# Binding the strands and helices of a RelE/ParE toxin

The target was a bacterial type II toxin-antitoxin system toxin of the RelE/ParE family. Its site mixes hydrophobic side chains with arginines and glutamates, so a binder has to cover nonpolar surface while accommodating charges of both signs. All structures and changes in binding described here were predicted, not measured.

Target sequence: MPYEIILAPEAVEDLRGLRADVRQKVREAIETFLKYEPTKVSKSRIKRLRGMSRPQYRLRVDEIRVFYDVTDETVEILAIVPKLEAETWLAQEGEPDEGSSPSGNSERSI

Starting antibody Fv: VH: QVQLQQPGTDLVKPGASVKLSCKASGYTDDIVFPHWVKQRPGQGLEWIGNIFLFFDQINQNEKFKNKATLTVDKSSSTAYMHLSSLTSEDSAVYYCAIGDYFVEYWGQGTTLTVSS VL: DIVMTQSQKFMSTSVGDRVSVTCKASQNISYYFAWYQQKPGQSPKALIYSISKRYSGVPDRFTGSGSGTDFTLTISDVQSEDLTEYFCEQNNPISSTFGGGTKLEIK

The two are predicted to dock like this:
Amino acid sequence: MPYEIILAPEAVEDLRGLRADVRQKVREAIETFLKYEPTKVSKSRIKRLRGMSRPQYRLRVDEIRVFYDVTDETVEILAIVPKLEAETWLAQEGEPDEGSSPSGNSERSI
Amino acid sequence: QVQLQQPGTDLVKPGASVKLSCKASGYTDDIVFPHWVKQRPGQGLEWIGNIFLFFDQINQNEKFKNKATLTVDKSSSTAYMHLSSLTSEDSAVYYCAIGDYFVEYWGQGTTLTVSS
Amino acid sequence: DIVMTQSQKFMSTSVGDRVSVTCKASQNISYYFAWYQQKPGQSPKALIYSISKRYSGVPDRFTGSGSGTDFTLTISDVQSEDLTEYFCEQNNPISSTFGGGTKLEIK
């Protein structure tokens, strides 16, 4: 069964702010990677954000980062931001896991 | 300016079907959700469903999944709602509305009367 | 299903007063919350989205607030045209429910 896609109000505005060709690429990536297997972590596309309760995941679309949560059979897209703004957005809007350590590591950039 | 055009009234017999229309003009945002809302006389508002056009995703109130079918003709900017197996409980004003998840612009409503 | 309850069906007020319409959700909801105005014989008009944001053309006297399960529409300096009915709505995440409505009447 495909997951239902919803956009938080911020993410709707983020989409409106994209150039049309970029917005189309984001739409296609969401349909391709998030409708059926939104939790399938990969090297280049989907990353589980360790130490974060919200957002849980990040989808990479060229220079765009899509932050989202997965619940039941629903994907809630929280933000769609340029790569260069992604860490700032996480610092401002992200909700760390209770007791998590940012000692982290190691993975490539967000 | 955004305008939503709906027929003012429709009179049908029990057991029949009807296809309600809603033609949009002046709306140029490609992030758009046509919504349908039911309001029986003297009662509140009841959400039927929407279509998230960006993903061609139909979101619908479970109560109406066997009653209403939502479609859009993008070339004519017209949303449709097909209501089947009509009963007197289906007599109501049916609004179309447009916006994101939150409804911003409302049509004038179609008053559907189901009467023998 | 999330039930939206507007506990007061009618409220009396006067022009120039400050009045608050409340709406309570049966469970916590996020920013998927809106307020609508409906005059008799007319379609609803959108007032507030995302709890507290006014749509274009909505007067500053309309203010939305709240979080979790408790939400409020406040009308400061009530005008005669504000003496009508108000509905809350949640849309969380792909299903919507409306409150039963609150009608403001002249005192």

Numbering is sequential along each chain. Binder residues are marked heavy or light, and unmarked residues belong to the target.

## CDR-H1 and the light-chain loops

Were the binder to take on heavy I31L/light Y32H, the predicted result would be essentially no change in binding. Leucine kept the isoleucine's contact with L15 and also reached R16. Histidine lost the tyrosine's hydrogen bonds to E76 and the L7 backbone. A gain and a loss may have cancelled, and the starting design was retained.

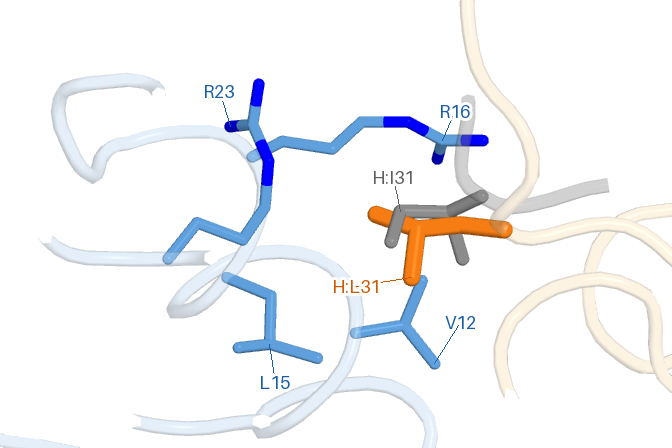
Heavy I31L near target V12, L15, R16 and R23, with the old side chain gray, the new one orange and target residues blue. The close-ups each come from a single predicted structure, whose polar contacts are dashed; a bond that most other predictions lack is treated as absent in the text.

Predicted engagement of the target by the heavy Y27N/light Y32A variant waned. Alanine could not make the hydrogen bonds of light Y32, and heavy position 27 lost its marginal contact with R16. The salt bridge from heavy D29 to R16 and the contact of heavy I31 with L15 also disappeared, suggesting that CDR-H1 had been disturbed.

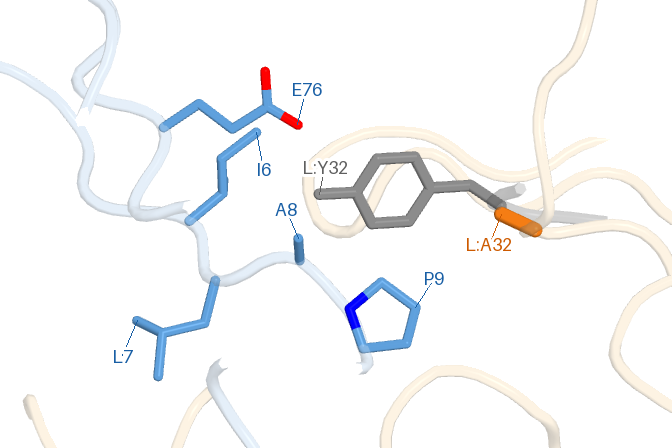
Light Y32A near target I6, L7, A8, P9 and E76.

The computed affinity of the heavy I31L/light P93G variant, set against the starting design, came out ahead. Leucine again lay against L15 and R16, now with a backbone hydrogen bond to R16. Glycine gave up the proline's contact with I6, but light N92 met that residue instead, and heavy F55 gained L7. A more flexible CDR-L3 may have helped, although neither substitution was tested alone. Both were carried forward.

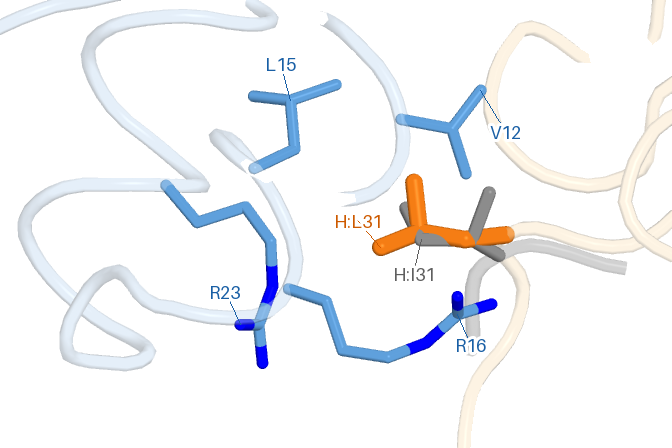
Heavy I31L near target V12, L15, R16 and R23.

With heavy D29M/F54M, the predicted result was a loss of binding. Methionine at heavy 54 reached the same L15, R23 and R27 as the phenylalanine. At heavy 29, the neutral side chain forfeited the salt bridge to R16, a plausible cost, though losing the aromatic ring may also have mattered.

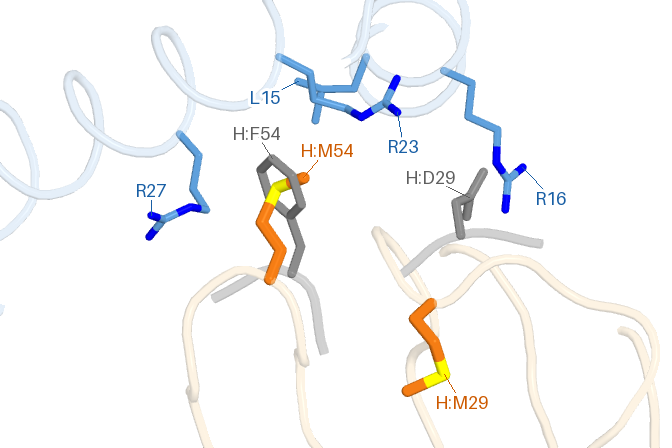
Heavy F54M and D29M near target L15, R16, R23 and R27.

Modelled engagement by the light I94L variant weakened. Both isomers rested on E4 and I6 in the target's strand, but heavy F55 lost its contact with L7. Moving the side-chain branch may have altered how the Fv sat; the local contacts did not explain the decline.

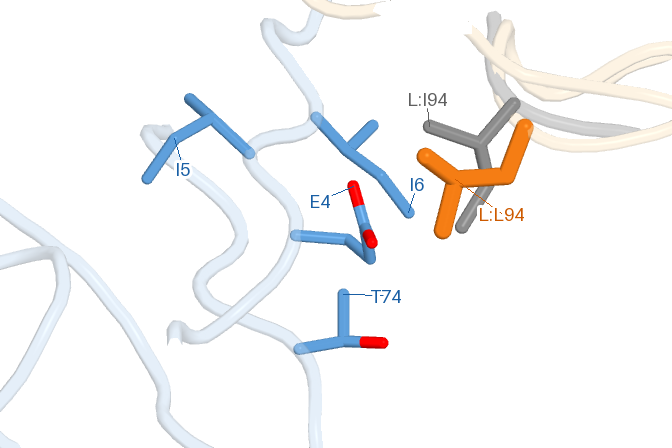
Light I94L near target E4, I5, I6 and T74.

## CDR-H3 and the surroundings of E13

The predicted affinity of heavy F102K exceeded that of the best design so far. Neither phenylalanine nor lysine made a lasting contact with the target, but neighboring heavy Y101 gained a hydrogen bond to E13. The benefit was probably indirect, perhaps because a positive charge eased the repulsion between heavy D100 and E13. The lysine was kept.

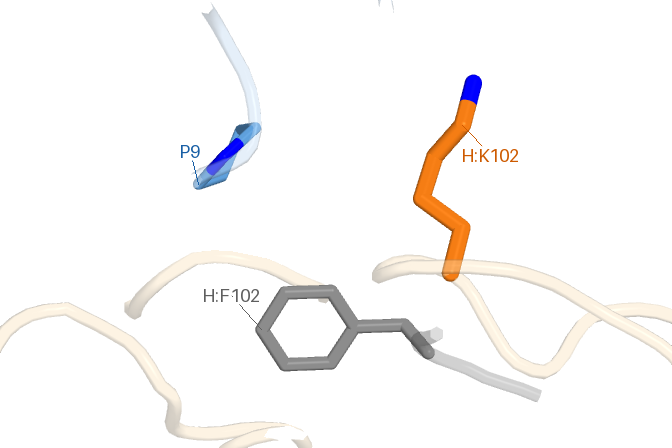
Heavy F102K near target P9.

Adding heavy V32Y/V103R left predicted binding about the same. Tyrosine, like valine, only grazed R16. Arginine formed a salt bridge with E13 where valine had made no contact, but it also came close to the like charge of R16, and heavy Y101 lost its bond to E13. These effects may have offset one another, and the pair was not adopted.

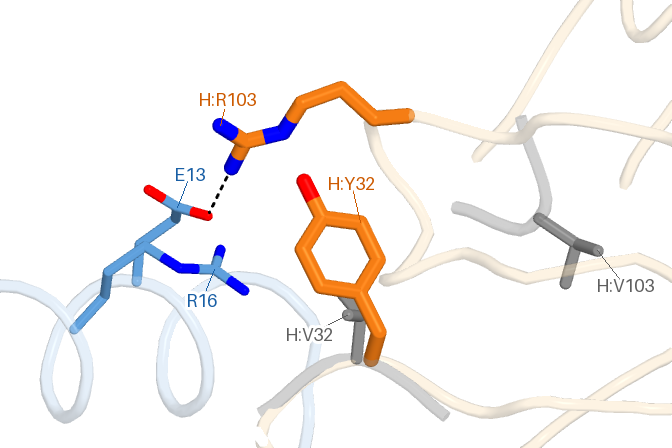
Heavy V103R and V32Y near target E13 and R16, with the old binder laid onto the new pose.

Computed engagement by the heavy V103R/light N91F variant intensified. Neither position held a steady target contact before or after, so the E13 salt bridge did not recur. Elsewhere, heavy L31 regained its backbone hydrogen bond to R16, heavy D100 packed against R16, and heavy Q57 against I5, while a few other contacts lapsed. The pair may have repositioned the loops, and it became part of the best design so far.

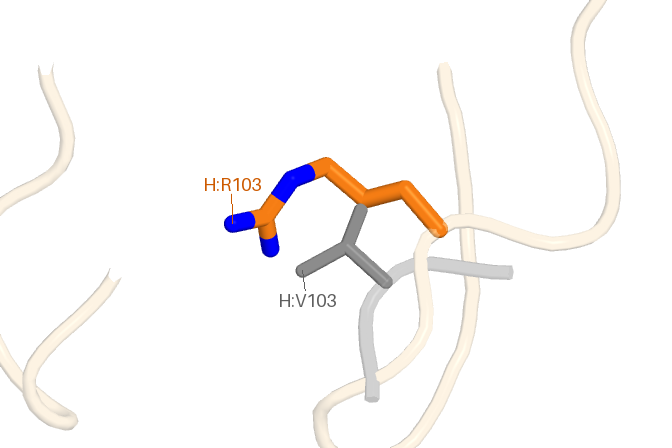
Heavy V103R, with no target residue close enough to be drawn.

## CDR-H2 and the strand from E4 to L7

The modelled affinity of heavy F55W/D100N fell behind that of the best design so far. The larger tryptophan kept the phenylalanine's contacts with I5, L7, I30 and E31 but lost R27. Asparagine removed the unfavorable charge near E13, yet also surrendered the salt bridge and packing with R16. Either substitution could have been responsible.

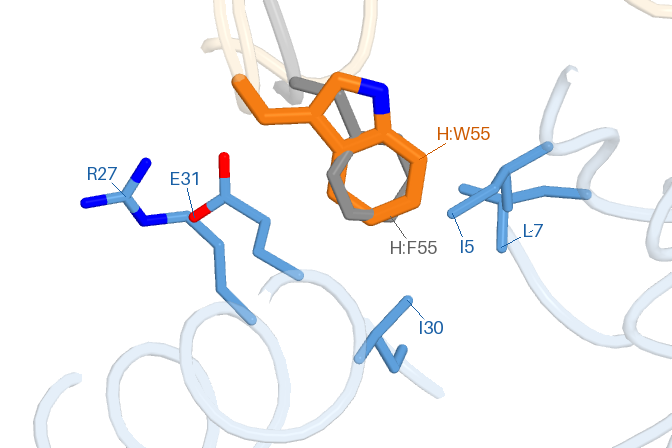
Heavy F55W near target I5, L7, R27, I30 and E31.

Heavy Q57L was predicted to reduce binding. Glutamine had lain against E4 and I5 and hydrogen-bonded to the I5 backbone, whereas leucine merely brushed I5. New salt bridges from heavy D56 to R27 and heavy K102 to E13 did not compensate. This strand apparently needed a polar partner for its backbone.

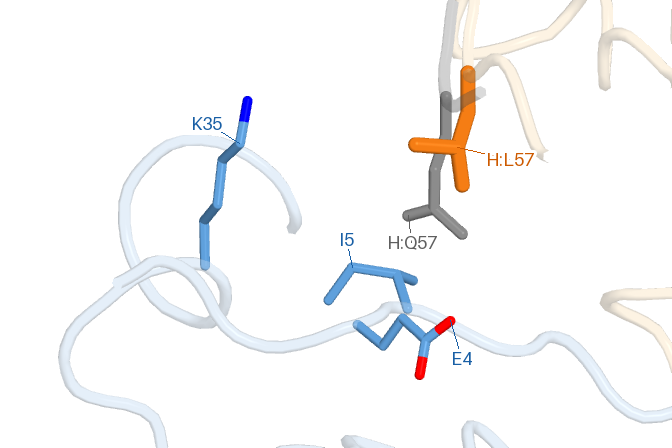
Heavy Q57L near target E4, I5 and K35.

Predicted engagement by the heavy F52D/light Y31N variant dropped sharply. Aspartate lost the phenylalanine's hydrophobic contact with L7. The tyrosine had covered I6, A8, P9 and E76 and hydrogen-bonded to E76, while the short asparagine only skimmed E10. Removing both rings probably left much of this nonpolar surface uncovered.

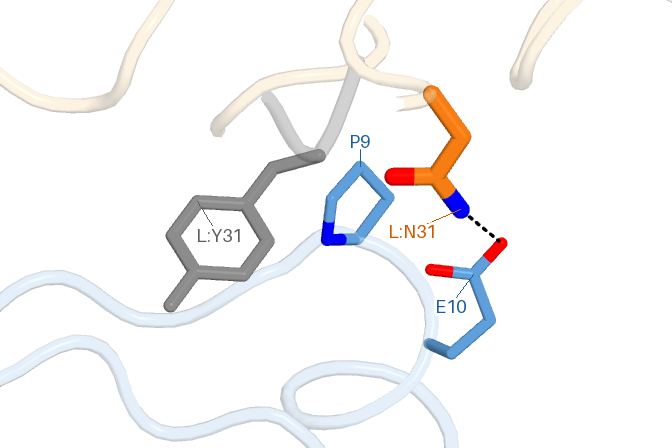
Light Y31N near target P9 and E10, with the old binder laid onto the new pose.

The computed affinity of heavy F55Y/Y101R came out far behind, and the complex could not be modelled reliably. Heavy F55 had bridged strand and helix, while heavy Y101 had rested on P9 and hydrogen-bonded to the L7 backbone. A hydroxyl or a charge could be costly in these largely nonpolar surroundings, but no new contacts could be assigned.

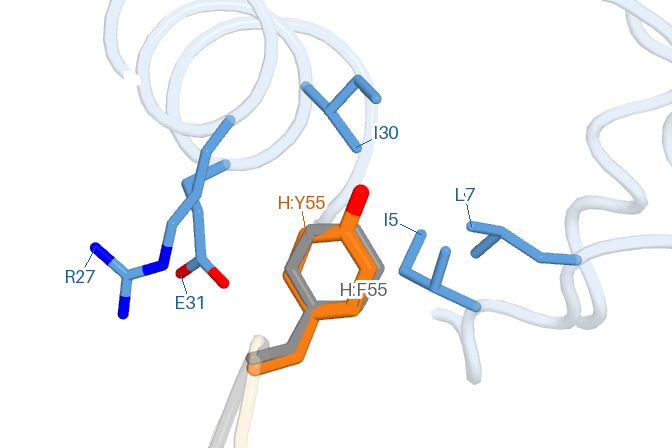
Heavy F55Y near target I5, L7, R27, I30 and E31.

## The helical face from L15 to I30

With heavy L31R, the predicted result was a large loss of binding. Arginine still lay against L15 and R16, but the backbone hydrogen bond was gone and its positive charge sat close to R16 and R23. Repulsion was the likely cause, and a new salt bridge from heavy D30 to R27 did not offset it.

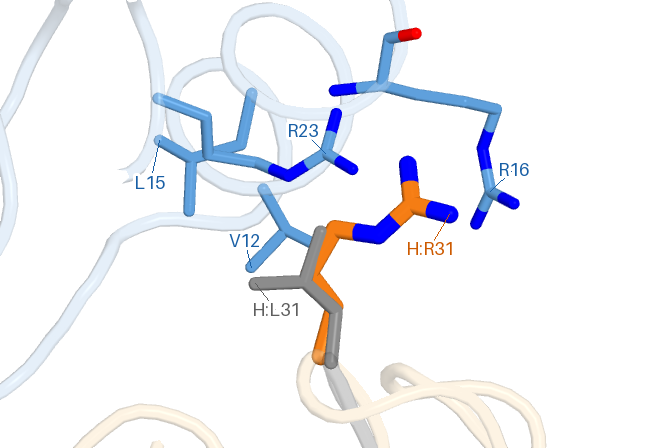
Heavy L31R near target V12, L15, R16 and R23.

Modelled engagement by the heavy L31H/F54L variant fell steeply. Histidine touched V12 and hydrogen-bonded to R16 but left L15. Leucine at heavy 54 kept only R27, losing L15 and R23. Both positions thus abandoned L15, suggesting that a polar bond was a poor exchange for hydrophobic cover.

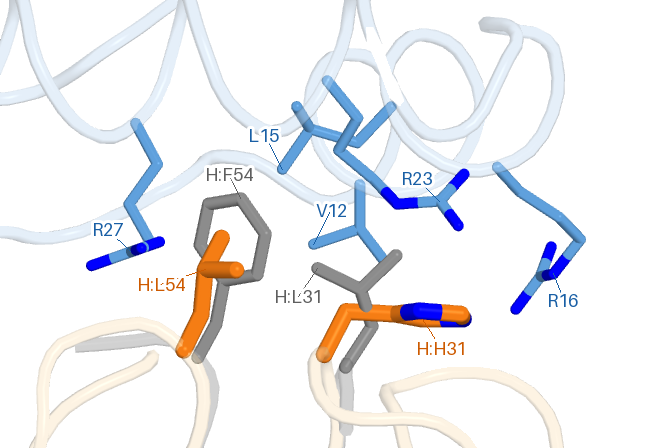
Heavy L31H and F54L near target V12, L15, R16, R23 and R27.

The expected affinity of heavy D29E/F54Y trailed that of the best design so far. Glutamate preserved the salt bridge with R16, and tyrosine kept the ring's contacts while adding hydrogen bonds to the backbones of R23 and R27. However, heavy L31 lost its backbone bond to R16 and light Y31 lost I6. The larger side chains may have shifted the fit.

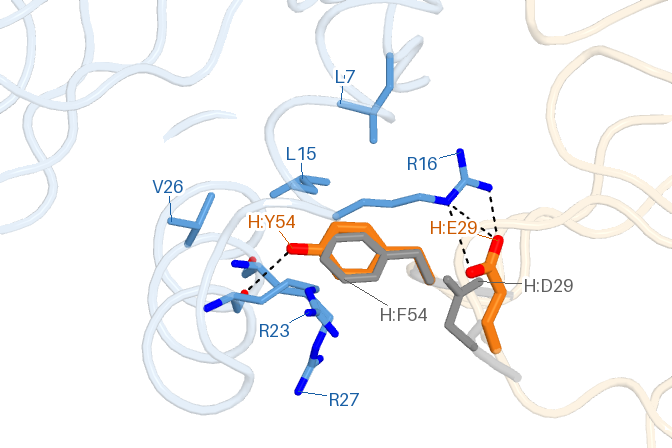
Heavy F54Y and D29E near target L15, R16, R23 and R27.

Heavy F55P/light I94K was predicted to bind far more weakly, and no trustworthy arrangement of the complex emerged. Proline lacked the reach of the ring that had spanned I5, L7, R27, I30 and E31, and lysine put a charge where isoleucine had met I6. Either could have undermined the hold on the strand.

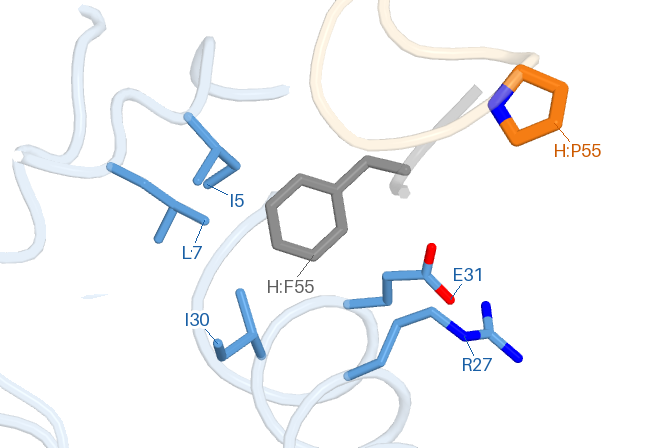
Heavy F55P near target I5, L7, R27, I30 and E31, with the variant laid onto the earlier design's pose.

## What the target wants from a binder

The best design overall carried heavy I31L/F102K/V103R and light N91F/P93G. Its interface was modelled with confidence, and its predicted binding was far stronger than at the start.

Final sequence: VH: QVQLQQPGTDLVKPGASVKLSCKASGYTDDLVFPHWVKQRPGQGLEWIGNIFLFFDQINQNEKFKNKATLTVDKSSSTAYMHLSSLTSEDSAVYYCAIGDYKREYWGQGTTLTVSS VL: DIVMTQSQKFMSTSVGDRVSVTCKASQNISYYFAWYQQKPGQSPKALIYSISKRYSGVPDRFTGSGSGTDFTLTISDVQSEDLTEYFCEQFNGISSTFGGGTKLEIK

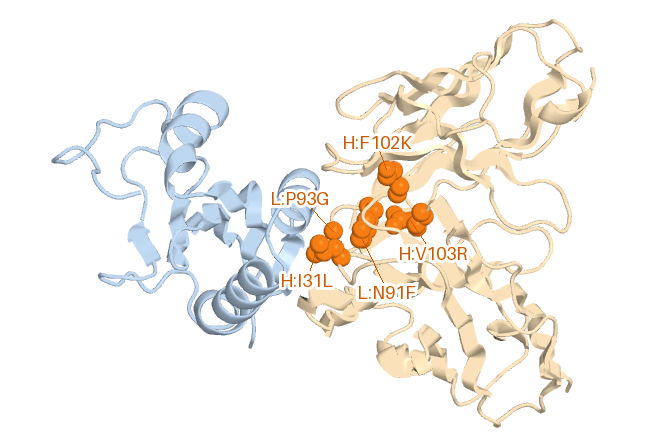
The whole final complex, with the target pale blue, the binder pale orange and side chains that differ from the start as orange spheres.

The predictions favored hydrophobic cover across strand and helices: phenylalanines at heavy 52, 54 and 55 against L7, L15 and I30, leucine at heavy 31 against L15, and isoleucine at light 94 against I6. Tyrosines at heavy 101 and light 31 combined packing with hydrogen bonds, glutamine at heavy 57 satisfied the I5 backbone, and aspartates at heavy 29 and 100 paired with R16. Many of these were changed only in pairs, so their individual importance remained uncertain.

Just outside the contact surface, the predictions favored lysine at heavy 102, and accepted arginine at heavy 103, phenylalanine at light 91 and glycine at light 93 within beneficial pairs. They argued against a positive charge at heavy 31, a nonpolar side chain at heavy 57, and replacing the interface's aromatic rings, and even an isomeric swap at light 94 was disfavored.